Nanobody variants against an actinomycete DUF2690 domain-containing protein

The starting design was a 115-residue nanobody (VHH) that sat across the strands and an adjoining loop of a DUF2690 domain-containing protein from Actinomycetes. All structures and binding outcomes described here were predicted by computer, and none was measured.

Target sequence: MQKKIGAAVLAAAALAMTFTGTAHAERNPACPSGVTQIGATKLLKHGSETVASLKQFKGCDKNWAYVYIWDAWHAKHPTNHIRAGIWTRSSDGAVDYNGHDGRSQELWSRGANTLNVCTYAAGDVFGSGYDAHGSTEERC

Starting nanobody: QLQLVESGGGLVQAGGSMRLSCAASRNITGGPAGWHRQAPGKQRELVAKIWGGLTYYADSVKGRFTISRDNTKNTVYLQMNSLKVEDTAVYYCAALDSSTEELYWGQGTQVTVSS

Computed backbone of the complex, before any changes:
Amino acid sequence: MQKKIGAAVLAAAALAMTFTGTAHAERNPACPSGVTQIGATKLLKHGSETVASLKQFKGCDKNWAYVYIWDAWHAKHPTNHIRAGIWTRSSDGAVDYNGHDGRSQELWSRGANTLNVCTYAAGDVFGSGYDAHGSTEERC
Amino acid sequence: QLQLVESGGGLVQAGGSMRLSCAASRNITGGPAGWHRQAPGKQRELVAKIWGGLTYYADSVKGRFTISRDNTKNTVYLQMNSLKVEDTAVYYCAALDSSTEELYWGQGTQVTVSS
Repeated sequence: MQKKIGAAVLAAAALAMTFTGTAHAERNPACPSGVTQIGATKLLKHGSETVASLKQFKGCDKNWAYVYIWDAWHAKHPTNHIRAGIWTRSSDGAVDYNGHDGRSQELWSRGANTLNVCTYAAGDVFGSGYDAHGSTEERC
Repeated sequence: QLQLVESGGGLVQAGGSMRLSCAASRNITGGPAGWHRQAPGKQRELVAKIWGGLTYYADSVKGRFTISRDNTKNTVYLQMNSLKVEDTAVYYCAALDSSTEELYWGQGTQVTVSS
């Protein structure tokens, strides 16, 4: 009966791979043709706990910032404040901002016309007793 | 080290206005900055926050307080209008030093609203 044990192991691995699809966290409704992450993910933390992922994307001739609150954090802190934006060295601030106050688990920035310059994404998730913030490395 | 120095506090009559300033010793443009307050016997609470062009206000101050910044002066402001006795507190500036990713606090400025 060893064949049935081996099949269970493969089935578990296949389920783990299907869990990583792109249908949820990285779908930008303002860019249906799709977006591609540029640079590494930045983790936004409170103490030793991870609150959210912050990413920069390109797509639809724009740069985008994206914040996704991790499921374990969002379950404990369902009401929060999310901020996401794209920054350049040549500006006096973010060139693209968005914010949400409520129960959303994610936020896309509005899209920056910045493909021709170096950019980084910045993000902040805060609420009662916590403030998790950071920025990605700059990408050109 | 990033230092934050609050100024502009003092005594004001109810219904009056006051502007707080927070001068930073280094550039704070890249991160969030804000104002908190602590009344006697109460926990410190977030009053207002600014990051880029986005703001946040506690419900108790919406419509009366305005946070702003001047990036050329590394300064964050809190304009407080229609002040109430309940606004009496020590007001603290907080700002992120983006180079260290640490949140820094000023020493506070007293605001006292008399009836």

Residues are numbered sequentially along each chain, without an antibody scheme. In the binder's CDR2, Lys49 formed salt bridges with target Asp124 and Asp131 and leaned on Phe126, while Trp51 lay over target Arg83, Trp87, Ala122, Gly123 and Asp124. Binder Leu54 met target Arg83, Tyr97 and Asn98, and binder Tyr56 met target His81 and Phe126. Backbone hydrogen bonds linked binder Gly53 and Thr55 to target Tyr97 and Arg83, respectively.

Elsewhere on the binder, Thr29 in CDR1 touched target Asp92, and framework Leu46 touched target Phe126. In CDR3, Leu96 rested on target His133, and Glu101 formed a salt bridge with target Lys42. Each trial was built on, and compared with, the best design so far, called the reference.

1. Thr29Leu + Leu54Gln was predicted to destabilize the complex severely. Binder Thr29 had touched target Asp92, and Leu54 had lain against target Arg83, Tyr97 and Asn98. A polar amide may suit the Tyr97 ring less well than leucine does, but the variant could not be placed reliably, and either substitution could have been responsible. The starting design remained the reference.

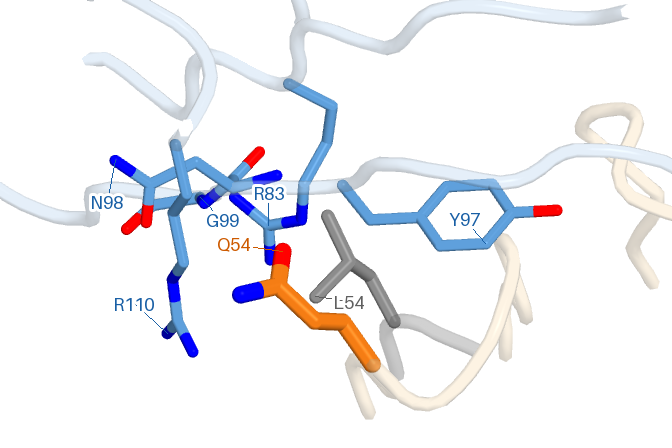
Leu54Gln near target Arg83, Tyr97 and Asn98, with the old side chain in gray, the new one in orange and target residues in blue. Dashes in these pictures mark polar contacts in a single prediction; the discussion ignores those that don't recur across predictions.

2. With Gly30Phe + Trp51Asn, predicted binding was much weaker. Gly30 in CDR1 had only grazed target Trp87 and Tyr120, whereas binder Trp51 had covered a broad patch that included target Arg83, Trp87 and Asp124. No dependable arrangement emerged. Asparagine probably could not replace the indole's surface, and phenylalanine may also have restricted CDR1.

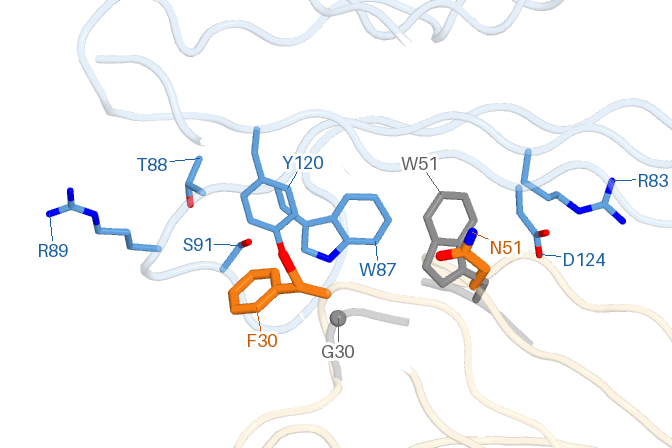
Gly30Phe + Trp51Asn, shown with target Arg83, Trp87, Tyr120 and Asp124.

3. Leu54Ile + Glu101Tyr was expected to reduce affinity sharply. It removed the charge that had paired binder Glu101 with target Lys42 and put a beta-branched residue where Leu54 had fitted against target Arg83 and Tyr97. The new contacts were uncertain, so the effects of charge and shape could not be separated.

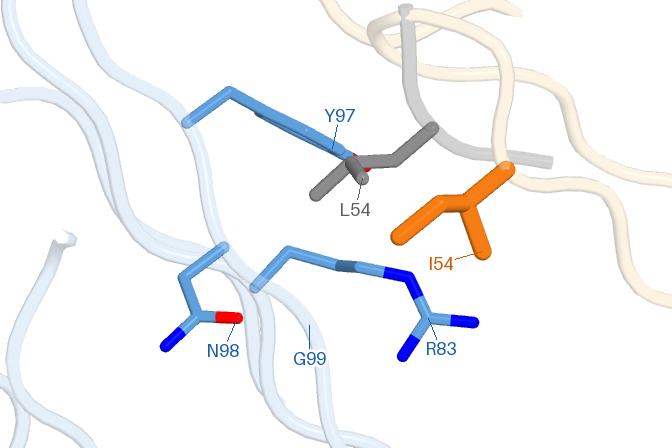
Leu54Ile beside target Arg83, Tyr97 and Asn98.

4. The modelled interaction got far weaker with Leu54Ile + Tyr56Ile. Binder Tyr56 had set its ring against target His81 and Phe126, and the variant had no well-defined position. Both new side chains were hydrophobic, which suggests that this stretch of CDR2 needed a particular shape as well as nonpolar surface.

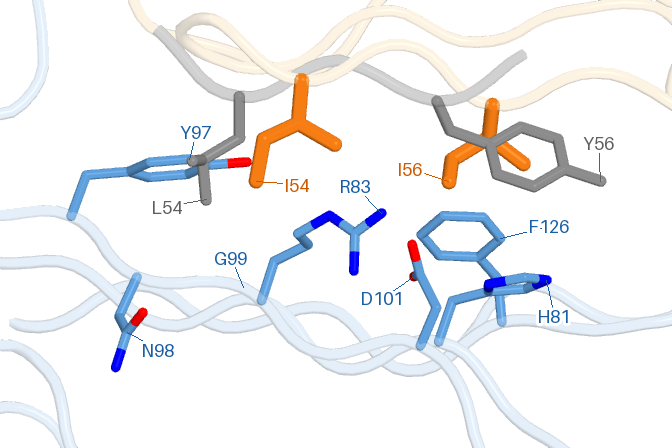
Leu54Ile + Tyr56Ile among target His81, Arg83, Tyr97 and Phe126.

5. Ser99Arg + Glu101Trp was predicted to boost binding. In CDR3, position 101 gave up its salt bridge to target Lys42, and the new indole settled against target Trp87, Ala122, Gly134 and Ser135. Small residues on a strand can leave room for a large flat ring, and covering them plausibly outweighed the lost ion pair. Neither serine nor arginine at binder position 99 held a consistent contact, making Trp101 the likelier contributor, although it was not tested alone. Both substitutions entered the reference.

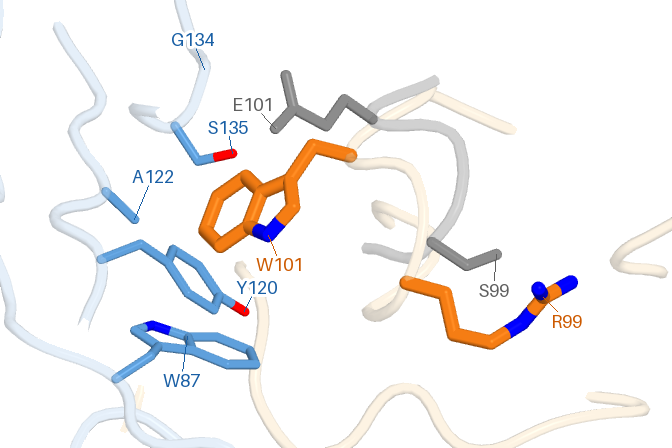
Ser99Arg + Glu101Trp with target Trp87, Ala122, Gly134 and Ser135, the old binder superimposed on the new pose.

6. Lys49Gln + Tyr56Arg was predicted to diminish binding greatly. Neutral glutamine could not reproduce the salt bridges from binder Lys49 to target Asp124 and Asp131, and arginine replaced the ring beside target His81 and Phe126 with a flexible cation. Either change could explain the result, but the model gave no trustworthy geometry to check.

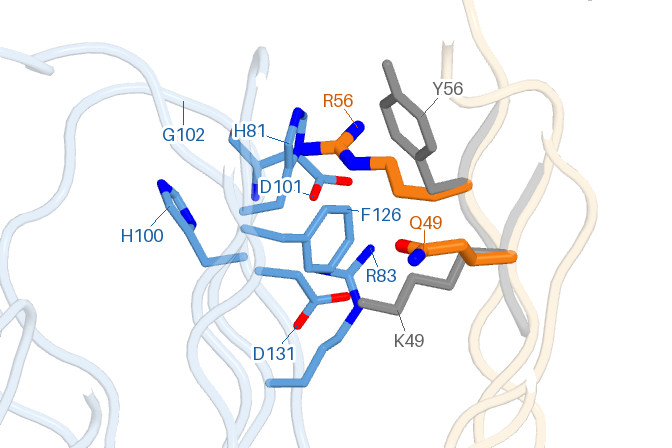
Lys49Gln + Tyr56Arg overlaid on the reference pose, near target His81, Phe126 and Asp131.

7. Predicted binding was far weaker for Trp51Phe + Leu96Arg. In the reference, binder Trp51 now lay on target Arg83, Ala84, Ala122, Gly123 and Asp124, with Leu96 still on target His133. The variant's placement was unresolved. Phenylalanine may have been too small for its patch, or arginine a poor substitute for leucine against the histidine.

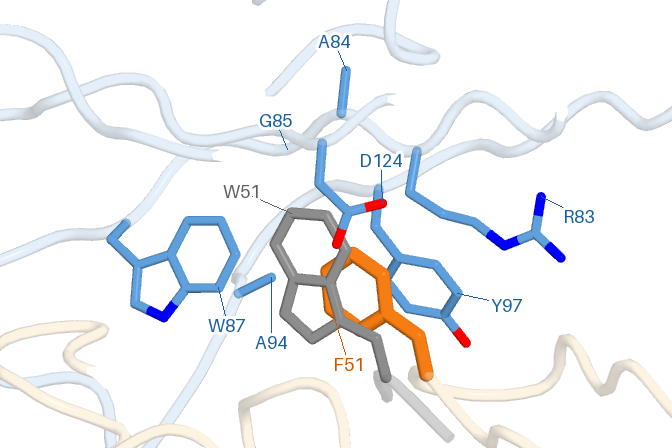
Trp51Phe with target Arg83, Ala84, Trp87 and Asp124.

8. Gly30Val + Trp51Asp made the modelled interaction much weaker. Binder Asp51 touched target Tyr97 and hydrogen-bonded to it, but lost the tryptophan's contacts with target Arg83, Ala84 and Ala122 through Asp124. Binder Val30 made no lasting contact, where glycine had brushed target Trp87 and the loop from Asp92 to Ala94. The hydrogen bond apparently did not make up for the lost packing.

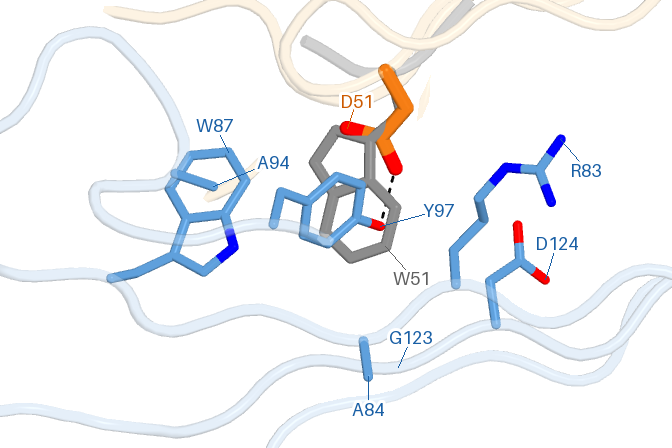
Trp51Asp amid target Arg83, Ala84, Tyr97 and Asp124.

9. Gly30Trp + Trp51Tyr was expected to reduce affinity by a wide margin. Despite its bulk, binder Trp30 only skimmed target Trp87 and Gly93. Binder Tyr51 kept target Arg83 but lost the rest of the indole's footprint, suggesting that an aromatic ring alone was not enough there, though the CDR1 substitution may have shared the cost.

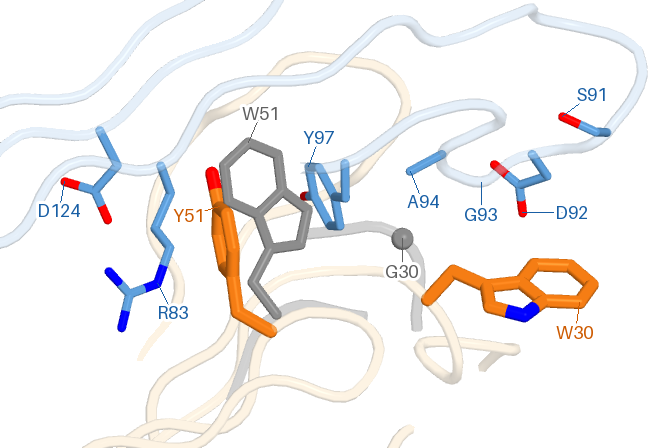
Gly30Trp + Trp51Tyr near target Arg83, Gly93, Tyr97 and Asp124.

10. Gly52Leu + Trp101Phe was predicted to destabilize the complex strongly. Binder Gly52 had lightly touched target Tyr97, and Trp101 had spanned target Trp87, Ala122, Gly134 and Ser135. A smaller ring may have covered that surface poorly. Without a reliable structure, however, disruption of CDR2 by the leucine remained possible too.

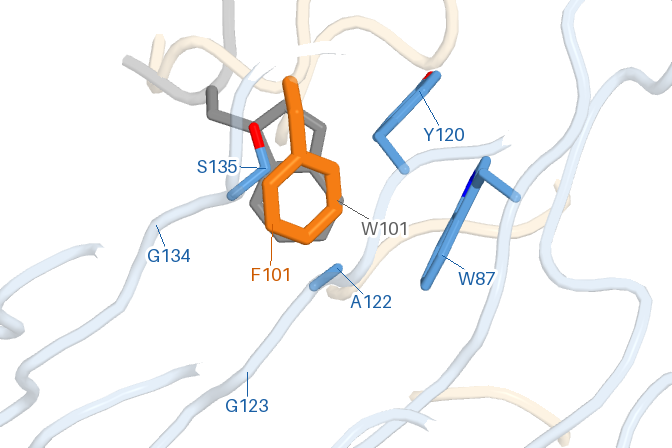
Trp101Phe facing target Trp87, Ala122, Gly134 and Ser135.

11. For Lys49Arg + Leu54Thr, predicted binding was much weaker. Arginine preserved the charge that had paired with target Asp124 and Asp131, but altered its reach and geometry. Threonine offered less nonpolar surface than leucine had presented to target Arg83 and Tyr97. No clear binding mode was found, so whether arginine alone would be tolerated stayed open.

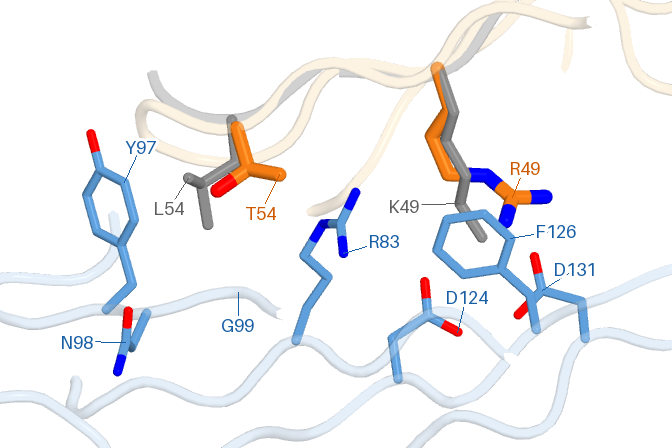
Lys49Arg + Leu54Thr placed on the reference pose, with target Arg83, Tyr97, Asp124 and Asp131.

12. Gly30Leu + Trp51Met was predicted to diminish binding severely. Methionine is hydrophobic but lacks the rigid plane that binder Trp51 had laid across the target strands, and leucine added bulk where Gly30 had approached the target loop around Gly93. The variant's contacts could not be established. Like every earlier replacement of Trp51, this one was not kept.

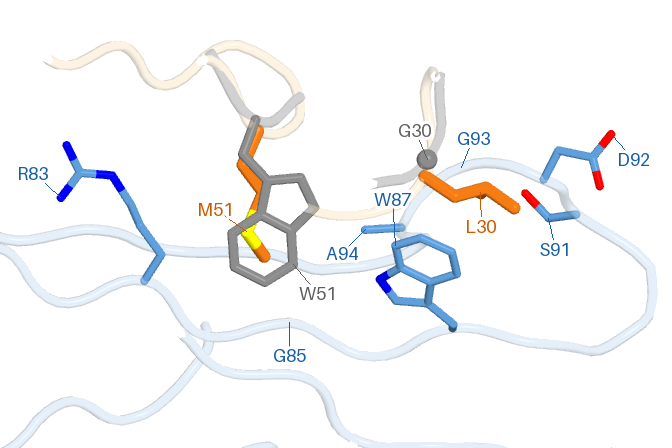
Gly30Leu + Trp51Met alongside target Arg83, Trp87, Asp92 and Gly93.

13. With Leu54Phe + Tyr56Leu, the modelled interaction got far weaker. The pair put a ring where leucine had met target Arg83 and Tyr97, and removed the ring that had met target His81 and Phe126. The binder was not placed with confidence, but the result suggests that the aliphatic and aromatic roles were not interchangeable.

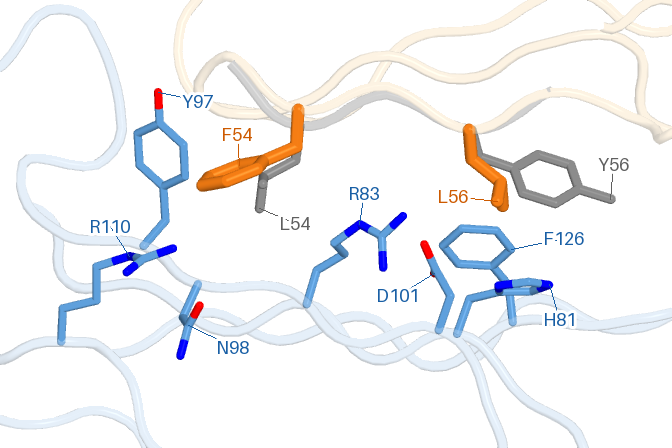
Leu54Phe + Tyr56Leu superimposed on the reference pose, near target His81, Arg83, Tyr97 and Phe126.

14. Gly31Tyr + Tyr56Asp was expected to reduce affinity greatly. Gly31 in CDR1 had made only glancing contact with target Trp87 and may have had no room for tyrosine. A short carboxylate was also unlikely to replace the packing of binder Tyr56 on target His81 and Phe126. No credible complex was available to confirm either explanation.

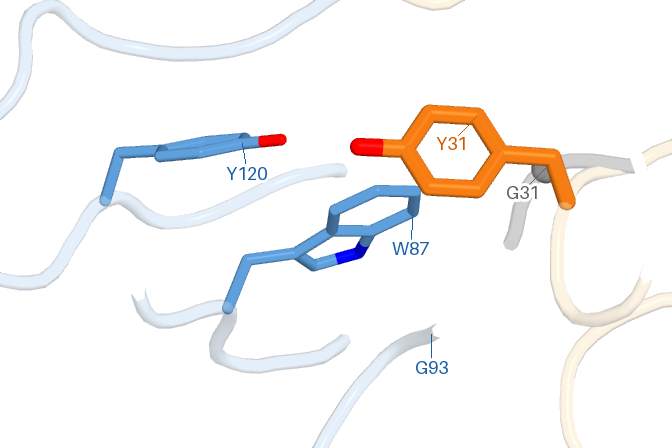
Gly31Tyr overlaid on the reference pose, with target Trp87, Gly93 and Tyr120.

15. With Gly52Met + Gly53Phe, predicted binding was stronger. Binder Gly52 had scarcely reached target Tyr97, whereas methionine lay against both Tyr97 and Ala94, a nonpolar surface suited to its flexible chain. Binder Phe53 only brushed target Tyr97, and the backbone hydrogen bond seen with glycine was no longer evident. The contacts pointed toward Met52, though neither substitution was isolated. Both were carried into the reference.

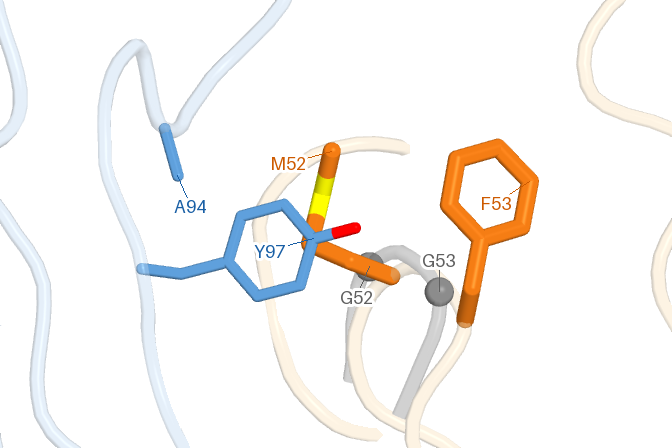
Gly52Met + Gly53Phe next to target Ala94 and Tyr97.

16. Thr29Val + Lys49Asn was predicted to destabilize the complex badly. By then, binder Thr29 made only marginal contact with target Asp92, while Lys49 still bridged target Asp124 and Asp131 and leaned on Phe126. Losing the lysine's charge and length seemed the likelier cause, although the variant's position was too uncertain to show it.

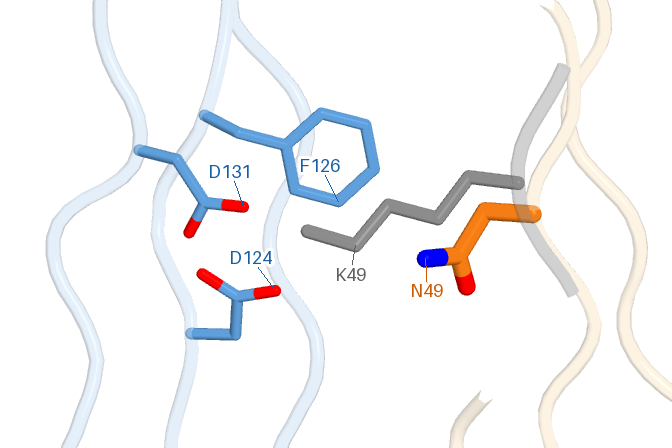
Lys49Asn with target Asp124, Phe126 and Asp131.

17. Ser98Val + Arg99Leu was expected to enhance affinity. In CDR3, Val98 kept serine's backbone hydrogen bond to target Tyr120 and added nonpolar contact with target Trp87. Binder Arg99 had grazed target Tyr120, while Leu99 had no regular partner. The unchanged binder Trp101 also gained packing and a hydrogen bond with target Tyr120, so the pair may have seated the whole loop better. This variant became the reference.

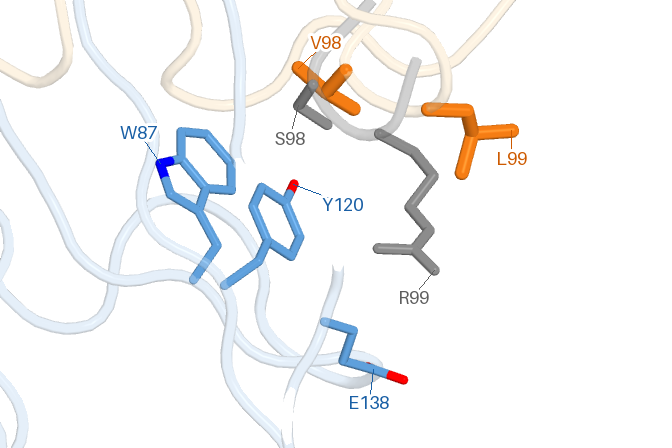
Ser98Val + Arg99Leu near target Trp87, Tyr120 and Glu138.

18. The modelled interaction got much weaker with Tyr56Lys + Trp101Tyr. Lysine removed the ring beside target His81 and Phe126, and tyrosine shrank the one that had stretched across target Trp87, Tyr120, Ala122, Gly134 and Ser135. Lost packing at either site was plausible, but the new contacts could not be assigned. The reference stood.

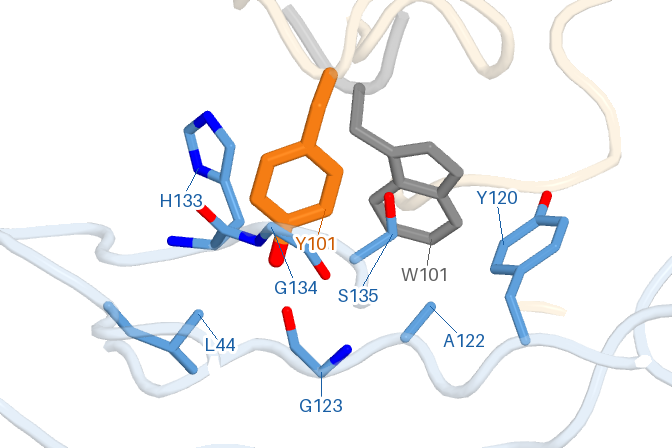
Trp101Tyr set onto the reference pose, with target Tyr120, Ala122, Gly134 and Ser135.

The best design was that of trial 17, which differed from the start by Gly52Met + Gly53Phe + Ser98Val + Ser99Leu + Glu101Trp. Its predicted binding was far stronger than the starting design's, and its interface was modelled with confidence.

Final nanobody: QLQLVESGGGLVQAGGSMRLSCAASRNITGGPAGWHRQAPGKQRELVAKIWMFLTYYADSVKGRFTISRDNTKNTVYLQMNSLKVEDTAVYYCAALDVLTWELYWGQGTQVTVSS

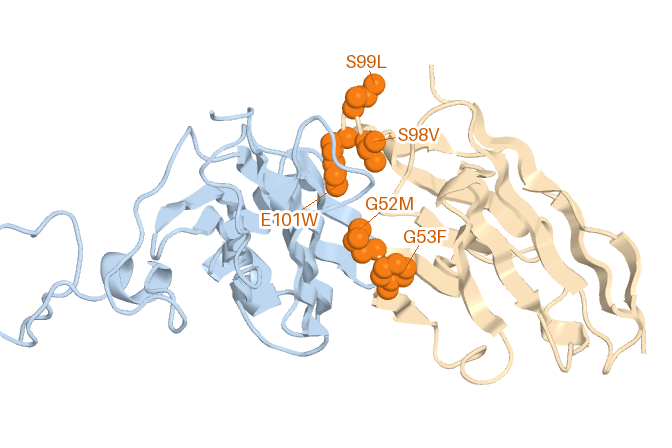
The final complex, with the target in pale blue, the binder in pale orange and side chains that differ from the start as orange spheres.

Overall, the predictions favored broad hydrophobic coverage of the target strands, together with a lysine at binder position 49 for target Asp124 and Asp131. In CDR2, they favored tryptophan at 51, which finally lay on target Arg83, Ala84 and Tyr97, and methionine at 52, reaching target Gly93, Ala94 and Tyr97. Binder Leu54 suited target Arg83 and Tyr97, and binder Tyr56 suited target His81 and Phe126, with framework Leu46 also against that phenylalanine.

In CDR3, the preferred arrangement put a large indole at 101 over target Trp87, Tyr120 and their small neighbours, a compact valine at 98 against target Trp87, and leucines at 96 and 103 on target His133. Binder positions 53 and 99 contributed little direct contact.

The predictions argued against neutralizing binder Lys49, shrinking Trp51 or Trp101, reshaping Leu54, removing the ring of Tyr56, or enlarging Gly30 and Gly31. Because substitutions were always paired, and most weaker variants lacked a reliable structure, these cautions were best supported at positions 51, 54 and 56, where many different replacements accompanied large predicted losses.